# Designing a nanobody against a Serratia pilin

The site on the type 4 pilus major pilin of Serratia marcescens poses a mixed chemical problem. Its strands and loops place acidic, basic and aromatic side chains close together, and a binder must make up for the water it displaces from polar groups.

Target sequence: MMEAFISGFENVSVDACPKFVSQAGASFFKIVVGSREVKNTEANQDLDMATLANACISNDDGYGGRPITVYFYDK

Starting nanobody (VHH): QVQLVESGGGLVQAGGSLRLSCAASGADLSLDEMTWFRQAPGKEREFVAAVNLEIGSTTYLPSVKGRFTISRDNAKNTVYLQMSSLKPEDTAVYYCGGTKFGSDNPGNIPDYWGQGTQVTVSS

Predicted structure:
């Protein structure tokens, strides 16, 4: 089993989240936003923009303004 | 089907501490995340803390960061919320949530919810 190097980012803004993930995540094999896996090239899942858009939703007024977290996985 | 049961709530003086527990049980416990929310009377439910069950990373509501700690028991499907330096504004019903693998819920809203446990902080 190959070790993964994980880079974690907290408090990503709702507006920045899709751009940050798509631009910064190009070289990573796996990306998780919150609890949602939006990219995993080992499972033949390229970055899915529809899934990313759903994962980048932080309901600042409905669910207590949960901070968005992004995790990048590299081999 | 996943069932979540909270415990550990109660009455405590300001500045005090409580530890909440959330036990997950059921036939398929493929959860990606466990979360704590709270709801005070007349207010909308608000996010408190979450732990990612794959990597163990945690997320906190900014107003509780440094005072509350979410953790899990690796041998059990149980998550804890250690609350310290409690304030009267922390008074609420605290709910445990669980997010299943592959959830399509927007904003990482949990798929499963417990019934809640009351926390009351007196001044």
């Amino acid at each position: 089993m190959m070790e993964a190097f994980i880079s974690g980012f907290e408090n990503v803004s709702v507006d920045a989240c899709p751009k940050f993930v798509s631009q910064a995540g190009a070289s990573f094999f796996k990306i998780v936003v919150g609890s949602r896996e939006v990219k995993n090239t080992e499972a033949n899942q390229d970055l899915d923009m529809a899934t990313l858009a759903n994962a980048c939703i932080s309901n600042d007024d409905g669910y207590g303004g949960r901070p968005i977290t992004v995790y990048f996985y590299d081999k | 089907q996943v069932q979540l049961v909270e415990s550990g709530g109660g009455l405590v003086q300001a500045g005090g501490s409580l530890r909440l527990s959330c036990a997950a049980s059921g036939a398929d416990l493929s959860l990606d995340e466990m979360t704590w929310f709270r709801q005070a009377p007349g207010k909308e439910r608000e996010f408190v803390a979450a732990v990612n069950l794959e990597i163990g990373s945690t997320t906190y509501l900014p107003s509780v960061k440094g005072r509350f700690t979410i953790s899990r028991d690796n041998a059990k499907n149980t998550v804890y919320l250690q609350m310290s330096s409690l304030k009267p504004e922390d008074t609420a019903v605290y709910y445990c949530g669980g997010t299943k693998f592959g959830s399509d819920n927007p904003g990482n809203i949990p798929d499963y919810w417990g019934q809640g446990t009351q926390v009351t902080v007196s001044s």

All structures and binding effects here are computed predictions; none come from measurements. Residues are numbered sequentially along each chain, not by an antibody scheme. Every mutation is in the binder and is made on the parent, the best design up to that point.

## Trial 1: p.Glu54Asp + p.Ile55Trp + p.Thr59Arg + p.Asn108Tyr

In CDR2, Glu54 forms a salt bridge with target Lys30, Ile55 rests on target Tyr71, and Thr59 meets target Pro67 and Thr69. In CDR3, Asn108 touches target Gly34 and hydrogen-bonds to target Ser35. Is this variant a predicted improvement?

Result: No, a step backward. It has no reliable pose. Three larger side chains may crowd the interface, but no single mutation can be blamed.

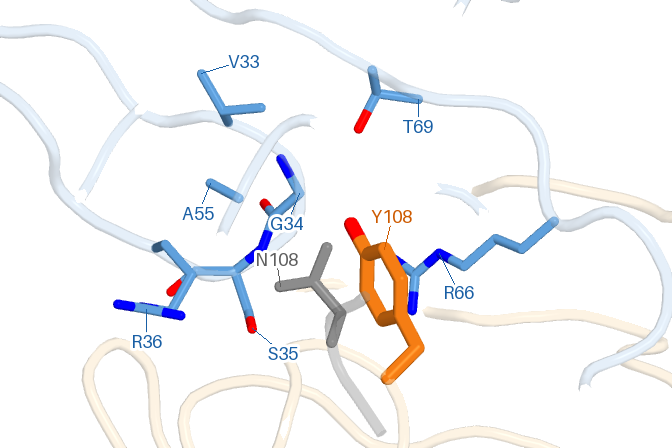
p.Asn108Tyr is overlaid on the parent's pose near target Gly34, Ser35 and Arg36, with the old side chain gray, the new one orange and target residues blue. Each close-up shows one of several predicted models, with close polar atoms joined by dashes; the description keeps to bonds found in a majority of the models.

## Trial 2: p.Thr35Ser + p.Asn52Gly + p.Ile55Val + p.Asp104Ala

Binder Thr35 (CDR1), Asn52 (CDR2) and Asp104 (CDR3) graze target Arg66, Gly34 and Arg36, respectively, while Ile55 lies against target Tyr71. Is predicted binding increased, decreased or unchanged?

Result: Decreased. The placement is uncertain. Every side chain shrinks, which may leave too little contact.

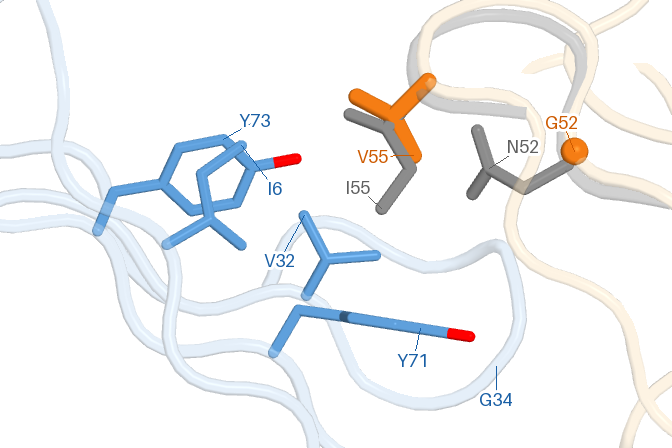
p.Ile55Val + p.Asn52Gly are overlaid on the parent's pose near target Ile6, Gly34 and Tyr71.

## Trial 3: p.Gly102Ser

Gly102 in CDR3 has no lasting contact with the target. Does serine improve modelled complementarity?

Result: Yes, predicted binding improves, and this becomes the parent. Ser102 forms backbone-to-backbone hydrogen bonds with target Ser35 and Glu37, and binder Asn105 gains a bond to that same serine, though binder Phe47 and Asn108 lose some packing. Less flexible than glycine, serine may steady the loop.

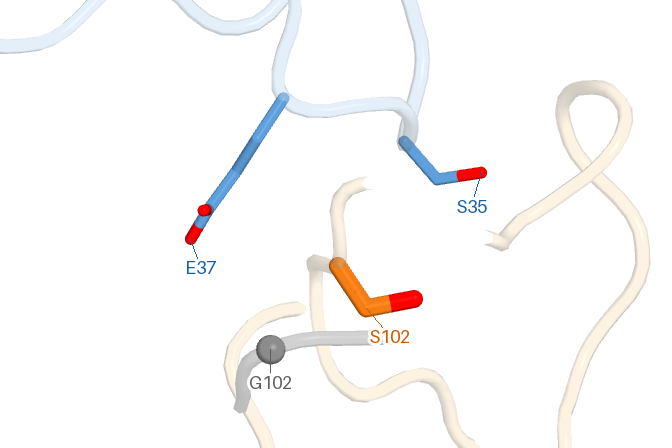
p.Gly102Ser is shown beside target Ser35 and Glu37, with the old binder overlaid on the new pose.

## Trial 4: p.Ser102Arg + p.Asn108Glu

Ser102 pairs with the backbone of target Ser35 and Glu37. Asn108 hydrogen-bonds to target Ser35 and Asn59 and leans on target Arg66. Do these mutations damage the interface?

Result: Yes, predicted binding suffers greatly. No dependable pose emerges. Arginine may be too bulky here, and glutamate lacks asparagine's side-chain hydrogen-bond donor.

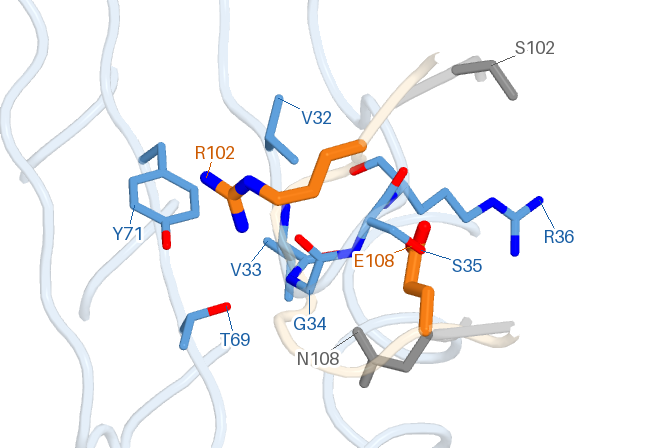
p.Asn108Glu + p.Ser102Arg are overlaid on the parent's pose near target Gly34, Ser35 and Arg36.

## Trial 5: p.Glu33Gln + p.Ser57Lys

Glu33 in CDR1 forms a salt bridge with target Arg66, and Ser57 in CDR2 hydrogen-bonds to target Tyr71. Is this variant expected to beat the parent?

Result: No, it is a large step backward. Its pose is unresolved. Neutral glutamine cannot keep the salt bridge, a plausible cause, though lysine may contribute.

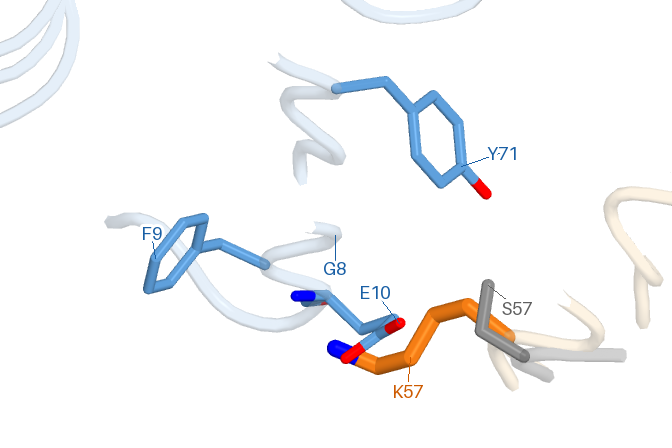
p.Ser57Lys is overlaid on the parent's pose near target Gly8, Glu10 and Tyr71.

## Trial 6: p.Asn52His

Asn52 sits against target Tyr71. Does predicted binding rise, fall or hold with histidine?

Result: It rises, and the mutation is carried forward. His52 keeps that contact and adds a hydrogen bond to target Tyr73. A ring that both packs and bonds seems to suit these tyrosines, outweighing hydrogen bonds lost at binder Ser57 and Asn108.

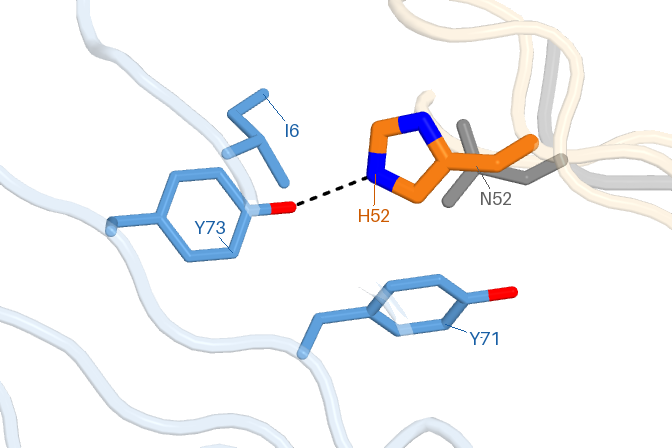
p.Asn52His is shown with target Ile6, Tyr71 and Tyr73.

## Trial 7: p.Phe101Tyr

Phe101 in CDR3 nestles against target Val32, Ser35 and Tyr71. Does tyrosine improve the modelled fit?

Result: No, predicted binding is about the same, and the parent stays. Tyr101 touches the same residues, so its hydroxyl appears to add little.

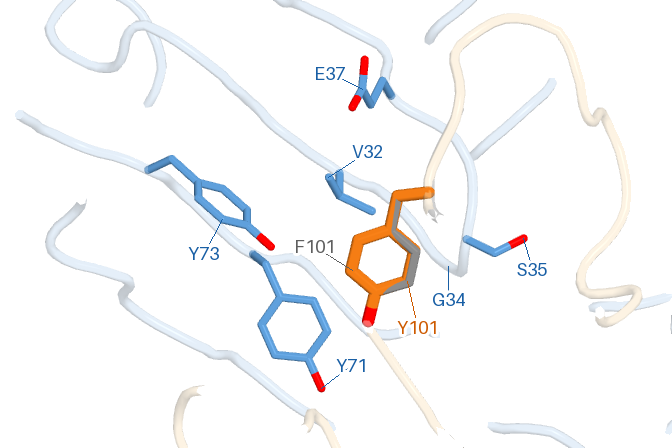
p.Phe101Tyr is shown with target Val32, Ser35 and Tyr71.

## Trial 8: p.His52Tyr + p.Asn105Asp + p.Pro106Gln + p.Pro110Ile

His52 engages target Tyr71 and Tyr73. In CDR3, Asn105 hydrogen-bonds to target Ser35, Pro106 brushes target Arg36, and Pro110 has no stable contact. Does this set harm the interface?

Result: Yes, predicted binding falls sharply. Tyr52 preserves histidine's contacts, but Asp105 loses the bond to target Ser35, and binder Asn108 loses its bond to that residue's backbone. Gln106 and Ile110 only skim the target. Removing two prolines may loosen CDR3.

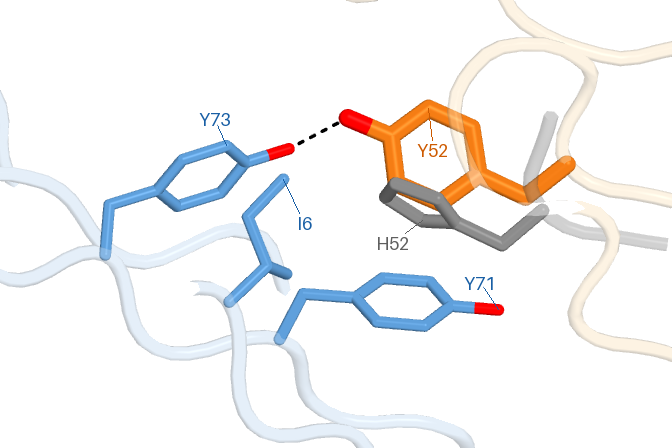
p.His52Tyr is shown with target Ile6, Tyr71 and Tyr73.

## Trial 9: p.Ile55Tyr + p.Ser102Leu

Ile55 contacts target Ile6 and Tyr71, while Ser102 bonds to the backbone of target Ser35 and Glu37. Is this variant a predicted advance?

Result: No, it is far worse. Tyr55 extends its reach to target Ser7 and Gly8, while Leu102 keeps only the bond to target Glu37. The contacts hardly explain so large a drop; either bulkier side chain may strain the fit.

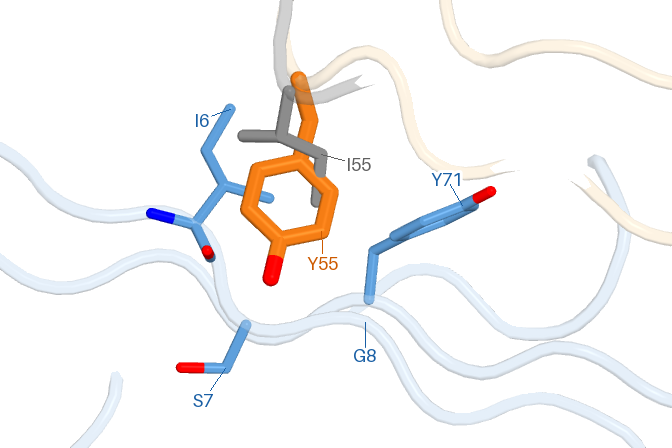
p.Ile55Tyr is shown with target Ile6, Ser7, Gly8 and Tyr71.

## Trial 10: p.Ser57Glu + p.Ile109Asn

Ser57 now hydrogen-bonds to target Glu10, and Ile109 in CDR3 lightly touches target Ser35 and Asp61. Is expected binding increased, decreased or unchanged?

Result: Decreased. Glu57 lies on target Tyr71 and drops the bond to target Glu10, whose like charge may repel it. Asn109 makes only faint contact, and binder Asn108 loses its bond to the backbone of target Ser35.

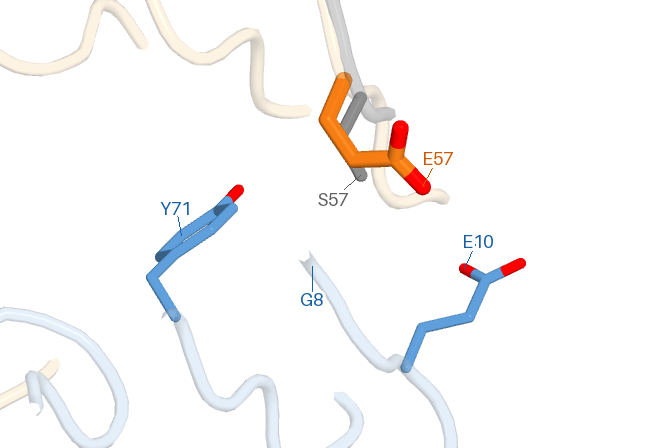
p.Ser57Glu is shown with target Gly8, Glu10 and Tyr71.

## Trial 11: p.Ile55Val

Ile55 spans target Ile6 and Tyr71. Does valine improve modelled complementarity?

Result: No, predicted binding worsens. Val55 keeps target Ile6 but loses target Tyr71. One carbon smaller, it seems too short to bridge them.

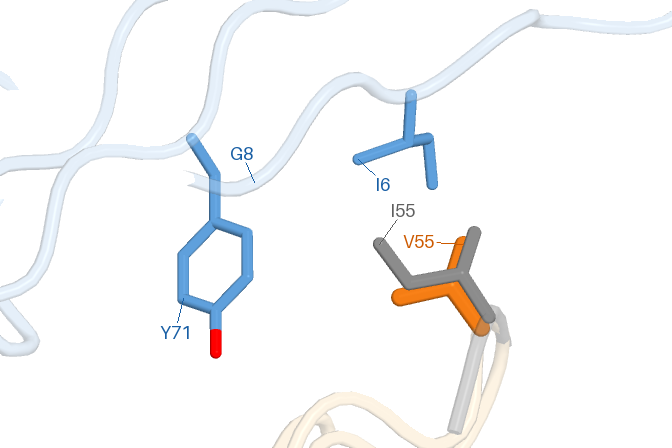
p.Ile55Val is shown with target Ile6, Gly8 and Tyr71.

## Trial 12: p.Asn105Arg

Asn105 hydrogen-bonds to target Ser35. Does arginine damage the interface?

Result: No, predicted binding holds, and the parent is retained. Arg105 keeps the bond and adds packing on that serine, which also gains a bond from the backbone of binder Gly107. Binder Phe47 slips off target Pro67, perhaps offsetting these gains.

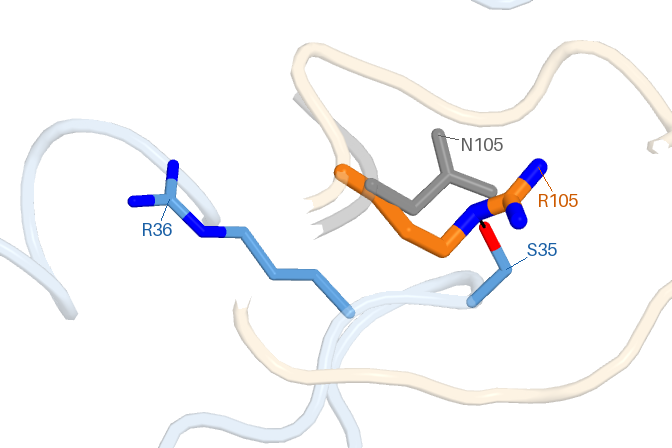
p.Asn105Arg is shown with target Ser35 and Arg36.

## Trial 13: p.Ser57Gly + p.Phe101Tyr + p.Ser103Phe + p.Asn105Arg

Ser57 bonds to target Glu10, and Phe101 covers target Val32, Ser35 and Tyr71. In CDR3, Ser103 has a backbone hydrogen bond with target Arg36, and Asn105 bonds to target Ser35. Is this variant a predicted improvement?

Result: Yes, and all four mutations enter the parent. Phe103 lies against target Glu37 and Gln45, and Arg105 against target Ser35 and Arg36. Tyr101 loses target Tyr71, which Gly57 just grazes. The new ring at 103 may help by covering more surface, but its effect is not isolated.

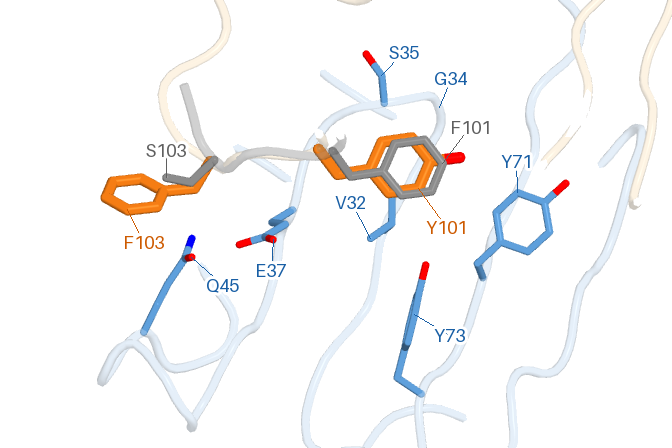
p.Phe101Tyr + p.Ser103Phe are shown with target Val32, Ser35, Glu37 and Gln45.

## Trial 14: p.Gly57Ser + p.Tyr101Phe + p.Ser102Gly + p.Arg105Asn

Gly57 skims target Tyr71, Tyr101 meets target Val32 and Ser35, Ser102 pairs with the backbone of target Glu37, and Arg105 rests on target Ser35 and Arg36. Does predicted binding rise, fall or hold when all four revert to their starting residues?

Result: It falls. Yet Ser57 regains target Glu10, Phe101 regains target Tyr71, and Gly102 and Asn105 both bond to target Ser35. Contacts do not explain the decline, though glycine's flexibility at 102 would fit trial 3.

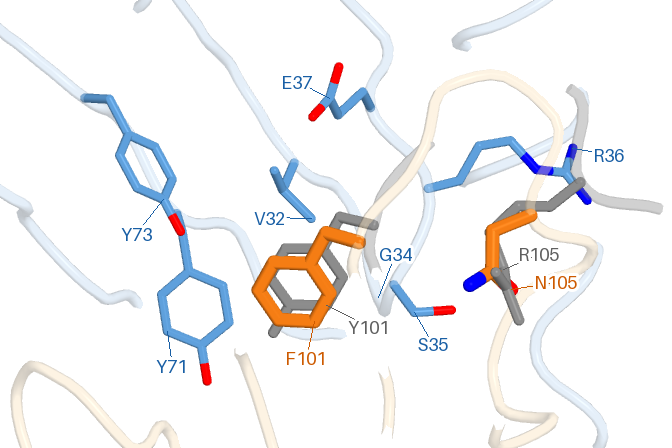
p.Tyr101Phe + p.Arg105Asn are shown with target Val32, Ser35, Arg36 and Tyr71.

## Trial 15: p.Tyr101Ala

Tyr101 presses against target Val32 and Ser35. Does alanine improve the modelled fit?

Result: No, predicted binding is much worse. Ala101 still touches both, but binder His52 loses target Ile6 and binder Leu61 loses target Gly65. Since phenylalanine and tyrosine perform alike, the ring probably fills space and supports the surrounding interface.

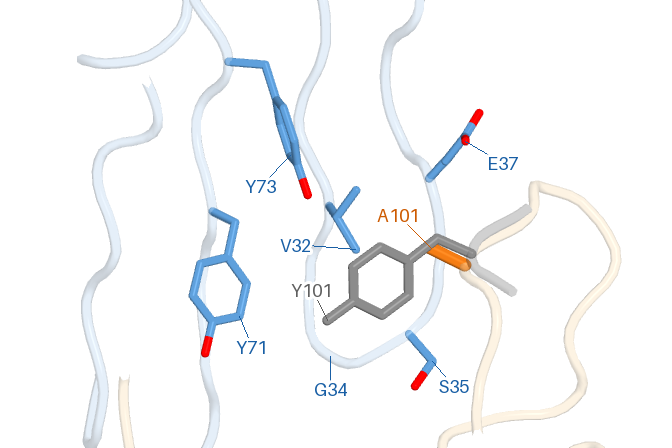
p.Tyr101Ala is shown with target Val32, Ser35 and Tyr71.

## Trial 16: p.Gly57Leu + p.Pro106Thr

Gly57 has only marginal contact with target Tyr71, as does Pro106 with target Asp60. Does this pair harm the interface?

Result: No, binding is predicted to benefit, and this becomes the parent. Leu57 covers target Gly8, Phe9, Glu10 and Tyr71, while Thr106 makes no persistent contact. Binder Tyr101 recovers target Tyr71, and Ser102 its backbone bond with target Ser35. Leucine's nonpolar packing is the likelier cause, though threonine could reshape CDR3.

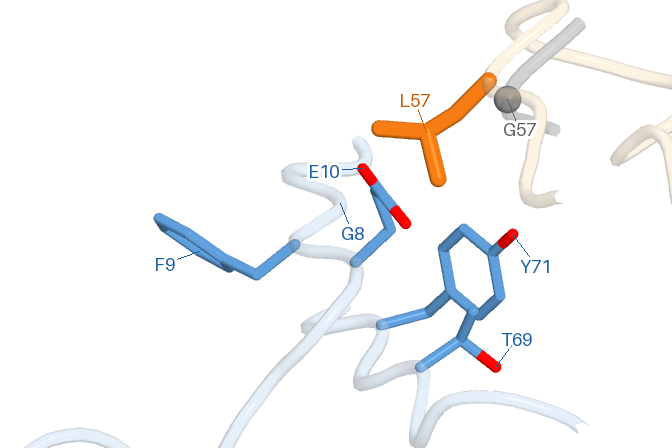
p.Gly57Leu is shown with target Gly8, Phe9, Glu10 and Tyr71.

## Trial 17: p.Glu33Gln + p.Ala50Lys + p.His52Ile + p.Gly107Arg

Glu33 pairs with target Arg66, which Ala50 in CDR2 brushes. His52 engages target Tyr71 and Tyr73, and Gly107 in CDR3 grazes target Ser35, Asp60 and Asp61. Is this variant expected to beat the parent?

Result: No, it is a large step backward, with no trustworthy pose. Removing an acid and adding a lysine near target Arg66 may turn attraction into repulsion, and isoleucine cannot make histidine's hydrogen bond.

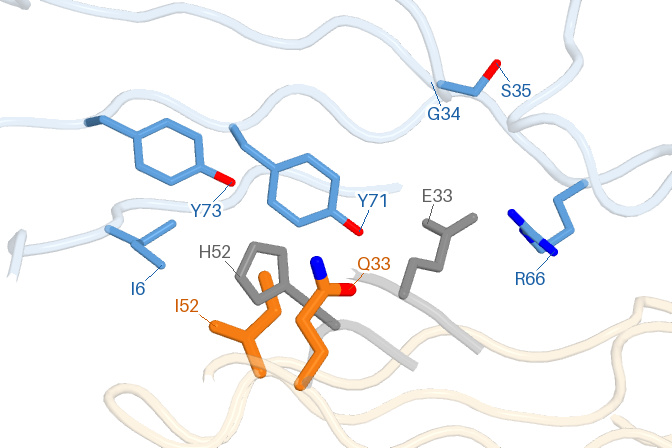
p.His52Ile + p.Glu33Gln are overlaid on the parent's pose near target Arg66, Tyr71 and Tyr73.

## The final design

The best design comes from trial 16. Relative to the start, it carries p.Asn52His + p.Ser57Leu + p.Phe101Tyr + p.Gly102Ser + p.Ser103Phe + p.Asn105Arg + p.Pro106Thr. It is predicted to bind far better, with a confidently modelled interface.

Final sequence: QVQLVESGGGLVQAGGSLRLSCAASGADLSLDEMTWFRQAPGKEREFVAAVHLEIGLTTYLPSVKGRFTISRDNAKNTVYLQMSSLKPEDTAVYYCGGTKYSFDRTGNIPDYWGQGTQVTVSS

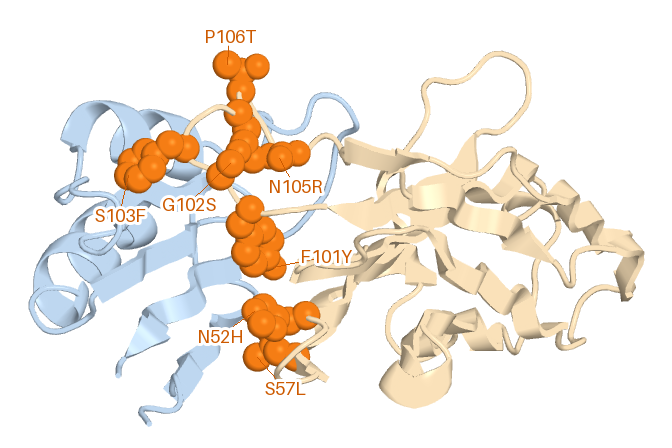
The final complex is shown with the target pale blue, the binder pale orange and side chains that differ from the start as orange spheres.

## What this target wants

Around target Tyr71, the predictions favor close packing from CDR2: a hydrogen-bonding ring at binder position 52 that reaches target Tyr73, isoleucine at 55 bridging to target Ile6, and leucine at 57.

Along target Ser35 to Glu37, they favor a CDR3 with an aromatic ring at 101, serine at 102 for backbone pairing, and hydrogen-bonding Asn108. Phe103 adds packing in the best design, and 105 accepts asparagine or arginine.

The final model also pairs binder Glu33 with target Arg66 and framework Lys65 with target Glu10, while binder Phe37, Arg45, Ile109 and Trp113 gather around target Tyr63.

The clearest things to avoid are shortening Ile55 and removing the ring at 101. Neutralizing Glu33, placing bulk at 102 and putting charge at 57 also accompany poorer predictions, but only in combination with other mutations.